Variants of a minibinder against 2-aminomuconate deaminase

The starting design was a 66-residue minibinder that laid its second helix across loops and helices of 2-aminomuconate deaminase, with its first helix joining in at one loop.

Target sequence: MTSSNLQRELINPAGSEILYDNYHFSQGVKVGSSIWVSGQVGLNNNFQPADGIVAQTRIAFQSIESILKEAGATMADIVELTSFHIDLHGEIEAFSAVKDEYVARNYPAWTAVGVTQLAVPGLLVEIRAVAVLGSGKE

Starting design: GKEERKRRKREDIERRLSEAMEKSAKEIIENNGGASDKELRARIKEVAMAIAQRAFFLINFVNAEP

This is the structural model for those sequences.
């Protein structure tokens, strides 16, 4: 008998317990085959916004990839991206070029919207993702 | 060996995290002198959250090193 467990599995990689305990969110949540990844941003190794949209977007996607790997998934399993942009019209072309590096084929649903603020002044973009395990296989 | 190297890297990240948390809180207070205490605490909490989120990725990268 195969258990159909719809209980949510919290994806909080080692070292991230402080976020869950103090800020009350998980890096990802998995229910069955579906994985929701919390929005990721482009802070560099010195905890400052990385210089420019390309660097910030690359960091955000690398972070999404790390969370998906922890959940047993890959970037190919992404079925939906939502991106939040401080300067959508001015930066969407550069953002899209980086997105193509990380999501190269079998493209997911995508919503891109402009926003007035992100958590840290100097952040340009935030990206959240939803993935379904195994959905990226062709 | 590699476990001592990884421990030193994690300790460095944790030290830099603590310094970044303190520095960001100080800058928020200095740059928003007209803000209420509630507003300042909210801004500090949001920045601290983002910084902590980045730190765990760095720690996980170190843990995964060969």
């Amino acid at each position: 008998m195969t258990s159909s467990n719809l209980q949510r599995e919290l994806i909080n990689p080692a070292g991230s317990e402080i976020l869950y305990d103090n800020y009350h969110f998980s890096q990802g949540v998995k229910v069955g085959s579906s994985i929701w990844v919390s929005g990721q941003v482009g802070l560099n190794n010195n905890f400052q916004p990385a210089d420019g949209i390309v660097a910030q977007t690359r960091i955000a996607f690398q972070s999404i990839e790390s969370i998906l790997k922890e959940a047993g998934a890959t970037m190919a399993d992404i079925v939906e991206l939502t991106s939040f942009h401080i300067d959508l019209h001015g930066e969407i072309e550069a953002f899209s070029a980086v997105k193509d590096e990380y999501v190269a084929r079998n493209y997911p649903a995508w919503t891109a919207v402009g926003v007035t603020q992100l958590a840290v002044p100097g952040l340009l973009v935030e990206i959240r993702a939803v993935a379904v395990l195994g959905s990226g296989k062709e | 060996g590699k476990e001592e190297r990884k421990r030193r890297k994690r300790e460095d990240i944790e030290r830099r995290l603590s310094e970044a948390m303190e520095k960001s809180a100080k800058e928020i207070i200095e740059n928003n002198g007209g803000a209420s205490d509630k507003e300042l605490r909210a801004r500090i909490k949001e920045v601290a959250m983002a910084i902590a989120q980045r730190a765990f990725f760095l720690i996980n990268f170190v843990n995964a090193e060969p």

Binder residues Leu17, Ala20, Ile51, Arg54, Ala55 and Leu58 gathered around Phe47 in that target loop. Along the second helix, Met49 lay against target Tyr23 and Phe25, Gln53 hydrogen-bonded to target Gln27 and Gln40, and Phe56 and Phe57 provided aromatic contacts. All structures and binding effects here were computed rather than measured, and may be mistaken.

The first step, Ala20Leu in the binder's first helix, scored below the starting design. Alanine had rested against target Phe47, but the leucine variant could not be placed reliably on the target, so the cause remained unclear.

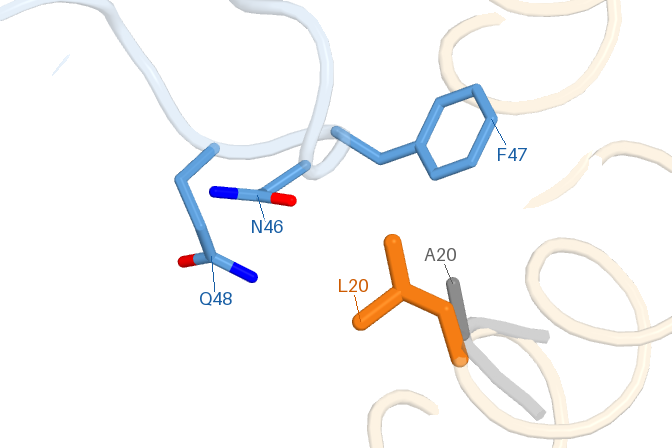
Ala20Leu is overlaid on the earlier pose, with the old side chain in gray, the new one in orange and target Asn46, Phe47 and Gln48 in blue. Throughout, dashed lines are the polar contacts of just the one model drawn; the description keeps to bonds found in a majority of the models.

Ala48Asp, in the second helix, left predicted binding about the same. Where alanine had only grazed target Tyr23, aspartate lay against it and formed a hydrogen bond, and binder Gln53 gained a bond to the backbone of target Gly39. The cost of stripping water from a carboxylate may have offset these gains. The starting design remained the running best.

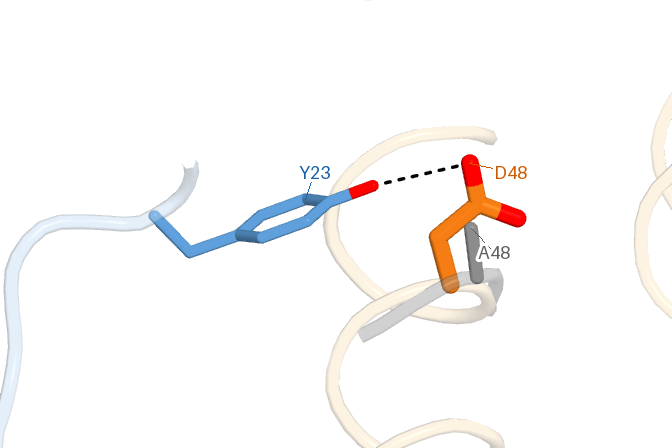
Ala48Asp is shown beside target Tyr23.

With Arg16Pro, the design was predicted to bind far more weakly. The arginine had hydrogen-bonded to the backbone of target Asn45, and no dependable complex emerged for the variant. Proline cannot supply that bond and also lacks the backbone NH that a helix relies on, so it may have distorted the first helix as well.

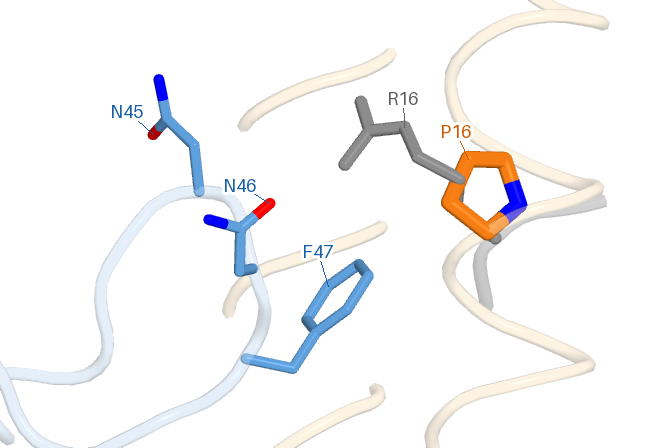
Arg16Pro is overlaid on the earlier pose near target Asn45, Asn46 and Phe47.

Leu17Ala/Leu58Met scored far above the starting design and became the running best. Ala17 in the first helix still touched target Phe47, and Met58 in the second kept leucine's contacts with target Asn45 and Phe47. Binder Arg54 gained contact with target Asn44, while binder Gln53 lost its packing against target Gln27. A smaller side chain and a more flexible one may have let the helices settle around the aromatic ring, but neither mutation was tested alone.

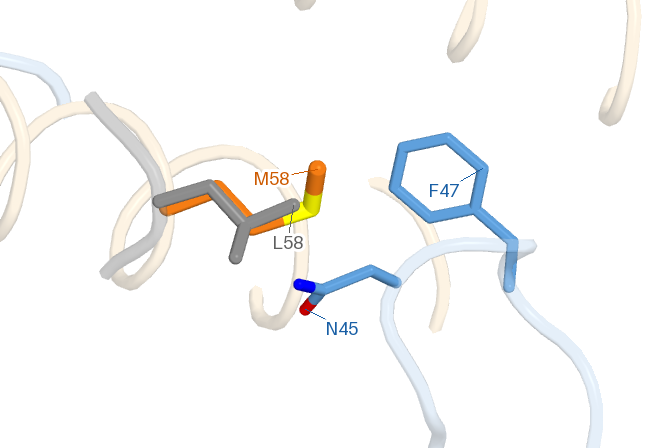
Leu58Met is shown with target Asn45 and Phe47.

Next came Met49Tyr, which was predicted to bind more weakly than the running best. Tyrosine met the same target residues as methionine, Tyr23 and Phe25, but binder Gln53, one helical turn away, lost contact with target Leu19. A flexible thioether may fit against these two rings more easily than a third rigid ring does.

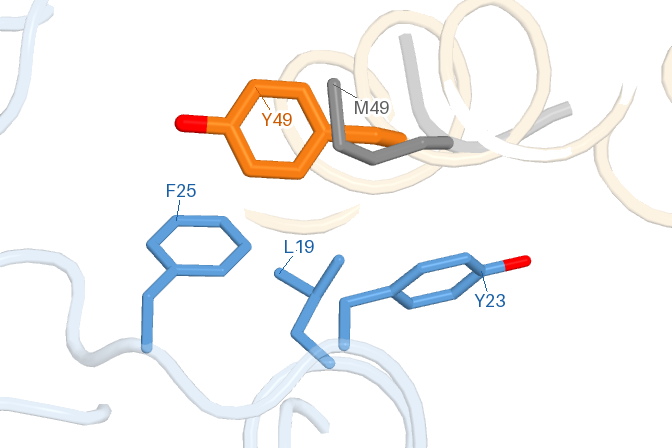
Met49Tyr is shown among target Leu19, Tyr23 and Phe25.

Gln53Ala scored far below the running best. From the second helix, glutamine had leaned on target Leu19 and hydrogen-bonded to Gln27 in a target strand, whereas alanine hardly reached either. Binder Phe56 also lost contact with target Gly15. New contacts from binder Asn60 to the target Ala14 backbone and from binder Phe61 to target Ser66 did not compensate, suggesting that the site needed glutamine's reach and amide group.

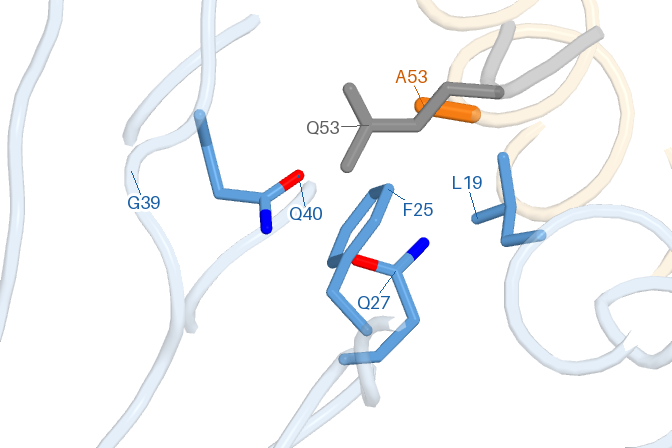
Gln53Ala is shown with target Leu19, Phe25, Gln27, Gly39 and Gln40.

Much weaker binding was predicted for Ile13Glu/Phe56Ala. Binder Ile13 had sat at the fringe of target Phe47, while binder Phe56 had spread across target Pro13, Gly15, Ser16, Leu19, Gln27 and Ile67. The variant's position on the target was uncertain, and this step could not separate the new charge in the first helix from the missing ring in the second.

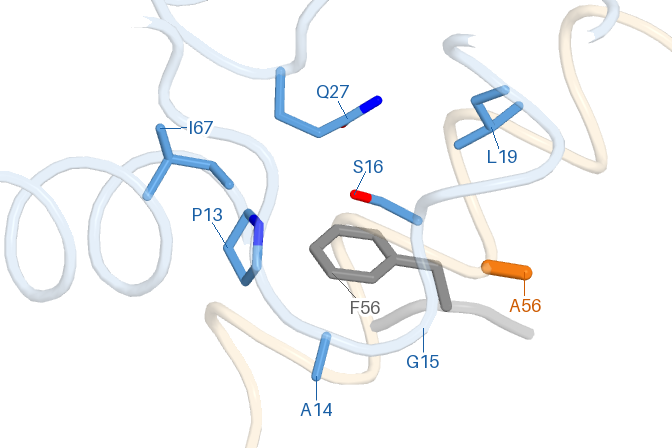
Phe56Ala is overlaid on the earlier pose beside target Pro13 to Ser16, Leu19, Gln27 and Ile67.

The pair Gln53Tyr/Phe56Trp scored far below the running best. It replaced the glutamine that bonded to target Gln27 and enlarged the ring facing the target loop from Pro13 to Ser16. No trustworthy binding arrangement was found. Two bulky aromatics a turn apart may have crowded the site, although the loss of the glutamine alone could have been enough.

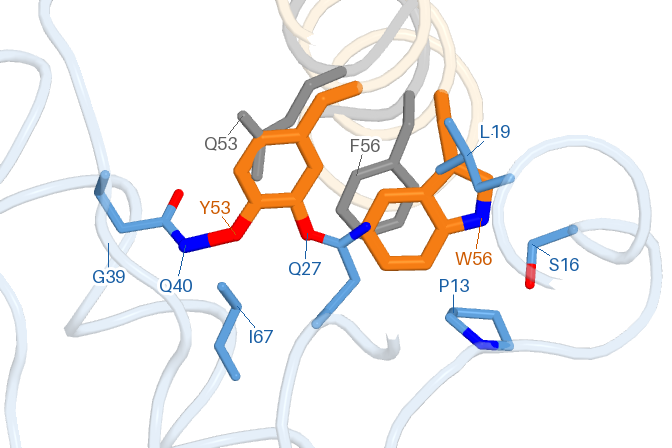
Gln53Tyr/Phe56Trp is shown with target residues including Pro13, Ser16, Leu19 and Gln27.

Glu46Leu/Ala48Asp was predicted to bind more tightly, and both second-helix mutations were carried forward. Glutamate had only skimmed target Ala119, whereas leucine settled against it, matching a nonpolar side chain to a nonpolar loop residue. Asp48, like alanine, made only marginal contact with target Tyr23, and binder Asn60 gained a hydrogen bond to the target Ala14 backbone. Since Ala48Asp alone had made little difference, leucine was the likelier contributor, though that comparison came from an earlier background.

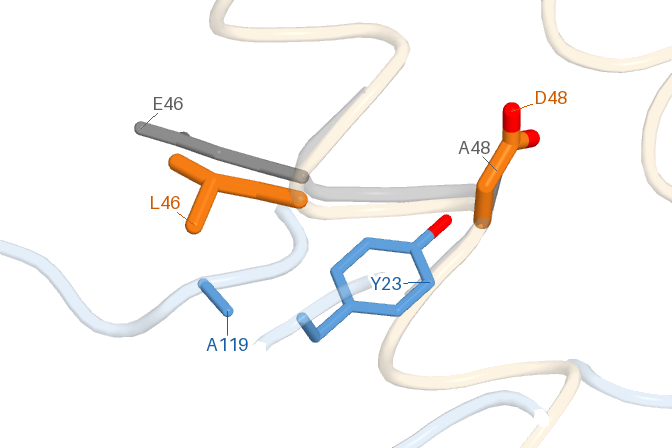
Glu46Leu/Ala48Asp is shown with target Ala119 and Tyr23.

Ala17Phe/Phe57Tyr scored far below this new running best. Binder position 17 left target Phe47 and met target Ile18 instead, which suggested that the first helix sat differently. Binder Tyr57 kept the contacts with Ser63 and Ser66 on a target helix, but exchanged target Gln40 and Ile67 for Gln62. Either the bulk at 17 or the added hydroxyl at 57 could have been responsible.

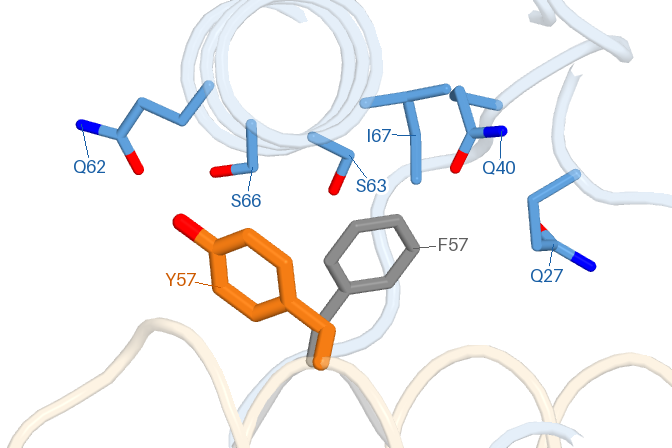
Phe57Tyr is shown with target Gln27, Gln40, Gln62, Ser63, Ser66 and Ile67.

On its own, Phe56Ala scored above the running best and was kept. Alanine retained contact with target Gly15 and Ser16 while giving up target Pro13, Gln27 and Ile67. Hydrogen bonds appeared from binder Arg16 to target Asn46 and from binder Gln53 to the target Gly39 backbone, and binder Ile59 reached target Gly15. In exchange, binder Phe57 lost target Gln40 and Ile67, and binder Asn60 lost its bond to target Ala14. A small side chain may have let the helix lie more comfortably along the loop. The result also pointed to Ile13Glu as the likely liability in the earlier pair, although the background had since changed.

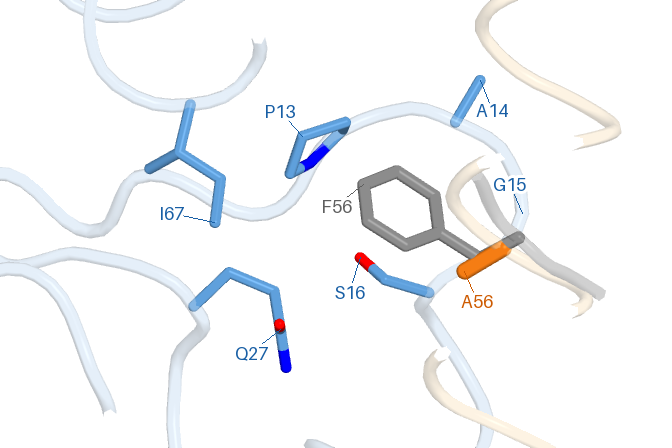
Phe56Ala is shown beside target Pro13 to Ser16, Gln27 and Ile67.

For Ala20Ile/Asn60Arg, the prediction was weaker binding. Isoleucine touched target Phe47 as alanine had, and arginine, late in the second helix, preserved both the contact with target Pro13 and the hydrogen bond to target Ser66. The contacts did not explain the decline.

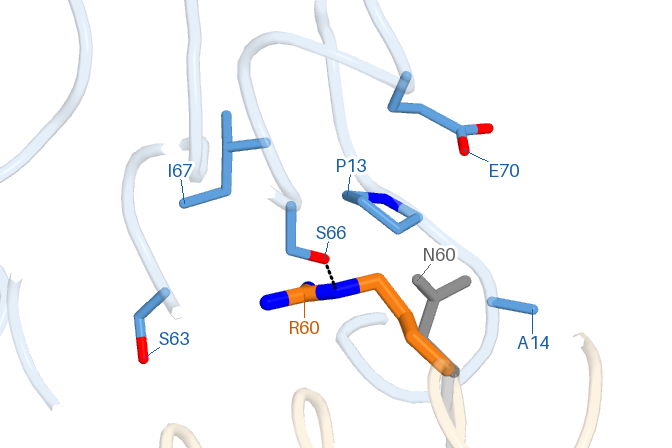
Asn60Arg is shown with target residues including Pro13, Ser66 and Glu70.

Ala56Thr/Ile59Tyr scored below the running best. Threonine stayed against target Gly15 and Ser16 and added a hydrogen bond to the Gly15 backbone, while tyrosine shifted the contact at binder position 59 from target Gly15 to Ala14. Binder Arg10 formed a salt bridge with target Glu17, binder Asn60 traded its bond to target Ser66 for one to the Ala14 backbone, and binder Arg16 lost its bond to target Asn46. The larger pair may have nudged the helix along the loop, at a cost the new polar contacts did not repay.

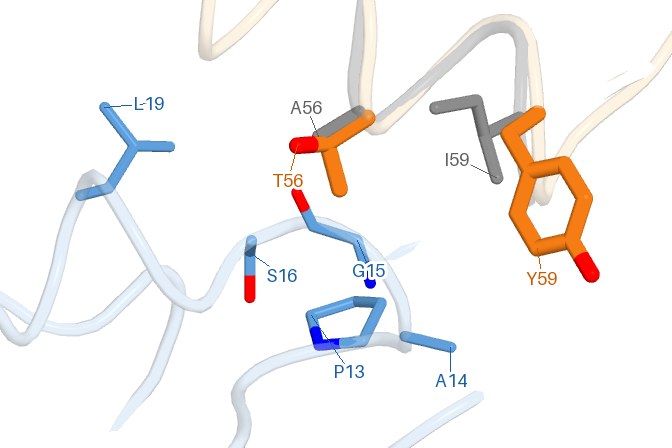
Ala56Thr/Ile59Tyr is shown with target Pro13 to Ser16 and Leu19.

Arg43Met made no appreciable difference to predicted binding and was not kept. Neither side chain at this second-helix position made lasting contact with the target. The bond from binder Arg16 to target Asn46 disappeared without evident cost, suggesting that it contributed little.

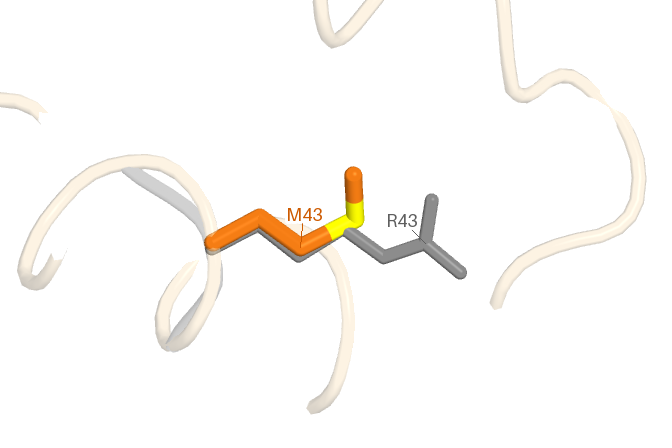
Arg43Met is shown with no target residue close enough to be drawn.

With Ala20Lys/Asp48Ser, the design scored about level with the running best, which stayed in place. Lysine maintained the contact with target Phe47, and serine was as peripheral to target Tyr23 as aspartate had been. Binder Gln53 gained packing against target Gln27, and binder Arg54 bonded to the target Asn44 backbone. Lysine's flexible chain may lie along a ring more easily than branched leucine or isoleucine, and size alone did not seem to govern binder position 20.

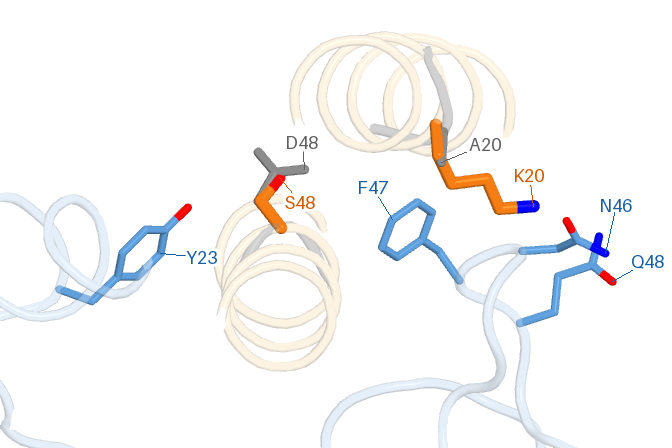
Ala20Lys/Asp48Ser is shown with target Tyr23, Asn46, Phe47 and Gln48.

Ala52Leu/Ile59Met was predicted to bind about as tightly as the running best and was not carried forward. Leucine extended alanine's contact with target Leu19 to Ile18 and Tyr23 on the same helical stretch. Methionine kept isoleucine's contact with target Gly15, and binder Arg16 lost its bond to target Asn46. There appeared to be room for more nonpolar bulk here, but filling it brought no net gain in this pair.

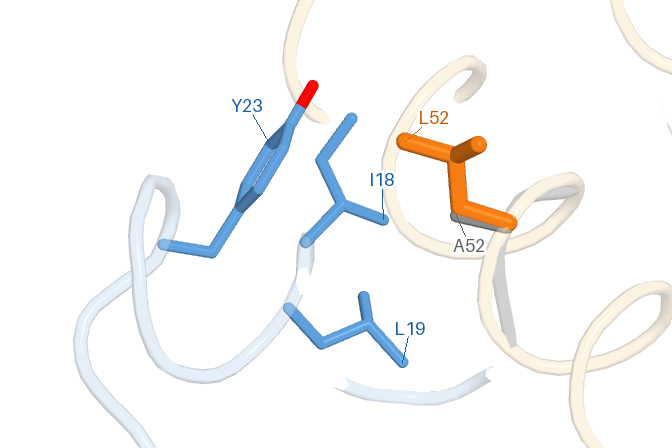
Ala52Leu is shown against target Ile18, Leu19 and Tyr23.

Val47Ile/Ala56Gly scored about the same as the running best and did not replace it. Isoleucine sat against target Val120 as valine had, while glycine only brushed target Ala14, Gly15 and Ser16. Binder Gln53 bonded to target Gln40, and binder Phe57 recovered target Gln40 and Ile67. These gains may have balanced the thinner loop contact and glycine's poor helix-forming tendency.

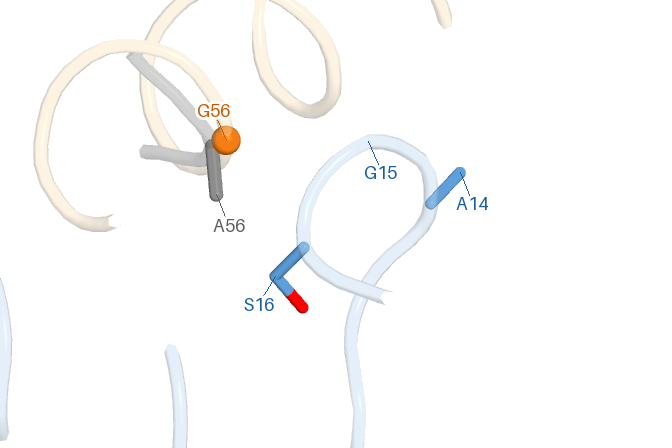
Ala56Gly is shown beside target Ala14, Gly15 and Ser16.

The best design of the series carried Leu17Ala/Glu46Leu/Ala48Asp/Phe56Ala/Leu58Met. It was predicted to bind far more tightly than the start, and its interface was modelled with confidence.

Final design: GKEERKRRKREDIERRASEAMEKSAKEIIENNGGASDKELRARIKLVDMAIAQRAAFMINFVNAEP

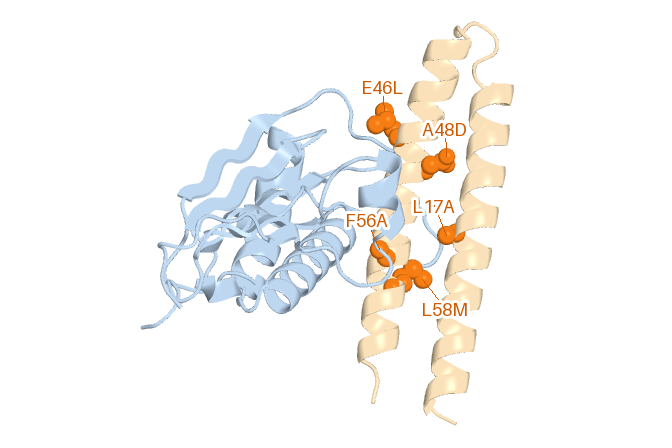
The whole final complex is shown with the target in pale blue, the binder in pale orange and the side chains that differ from the start as orange spheres.

Overall, the predictions favored a binder that surrounded target Phe47 with small or flexible side chains: Ala17, Ala20, Ala55 and Met58, supported by Ile51. Binder Arg16 and Arg54 added hydrogen bonds to the same target loop. Along the second helix, the predictions favored glutamine at 53 to reach target Gln27, methionine at 49 against target Tyr23 and Phe25, and probably nonpolar residues at 46 and 47 against target Ala119 and Val120. Alanine at binder position 56 suited the target loop at Gly15 and Ser16, with binder Phe57 resting on the neighboring target helix. Binder positions 43, 48 and 52 tolerated the changes tried.

The clearest things to avoid in the binder were proline at 16, alanine at 53, tyrosine at 49 and leucine at 20. Glutamate at 13 and new or larger aromatics at 17, 53, 56, 57 and 59 were also suspect, though they were tested only in pairs. Extra contacts alone were a poor guide to tighter predicted binding.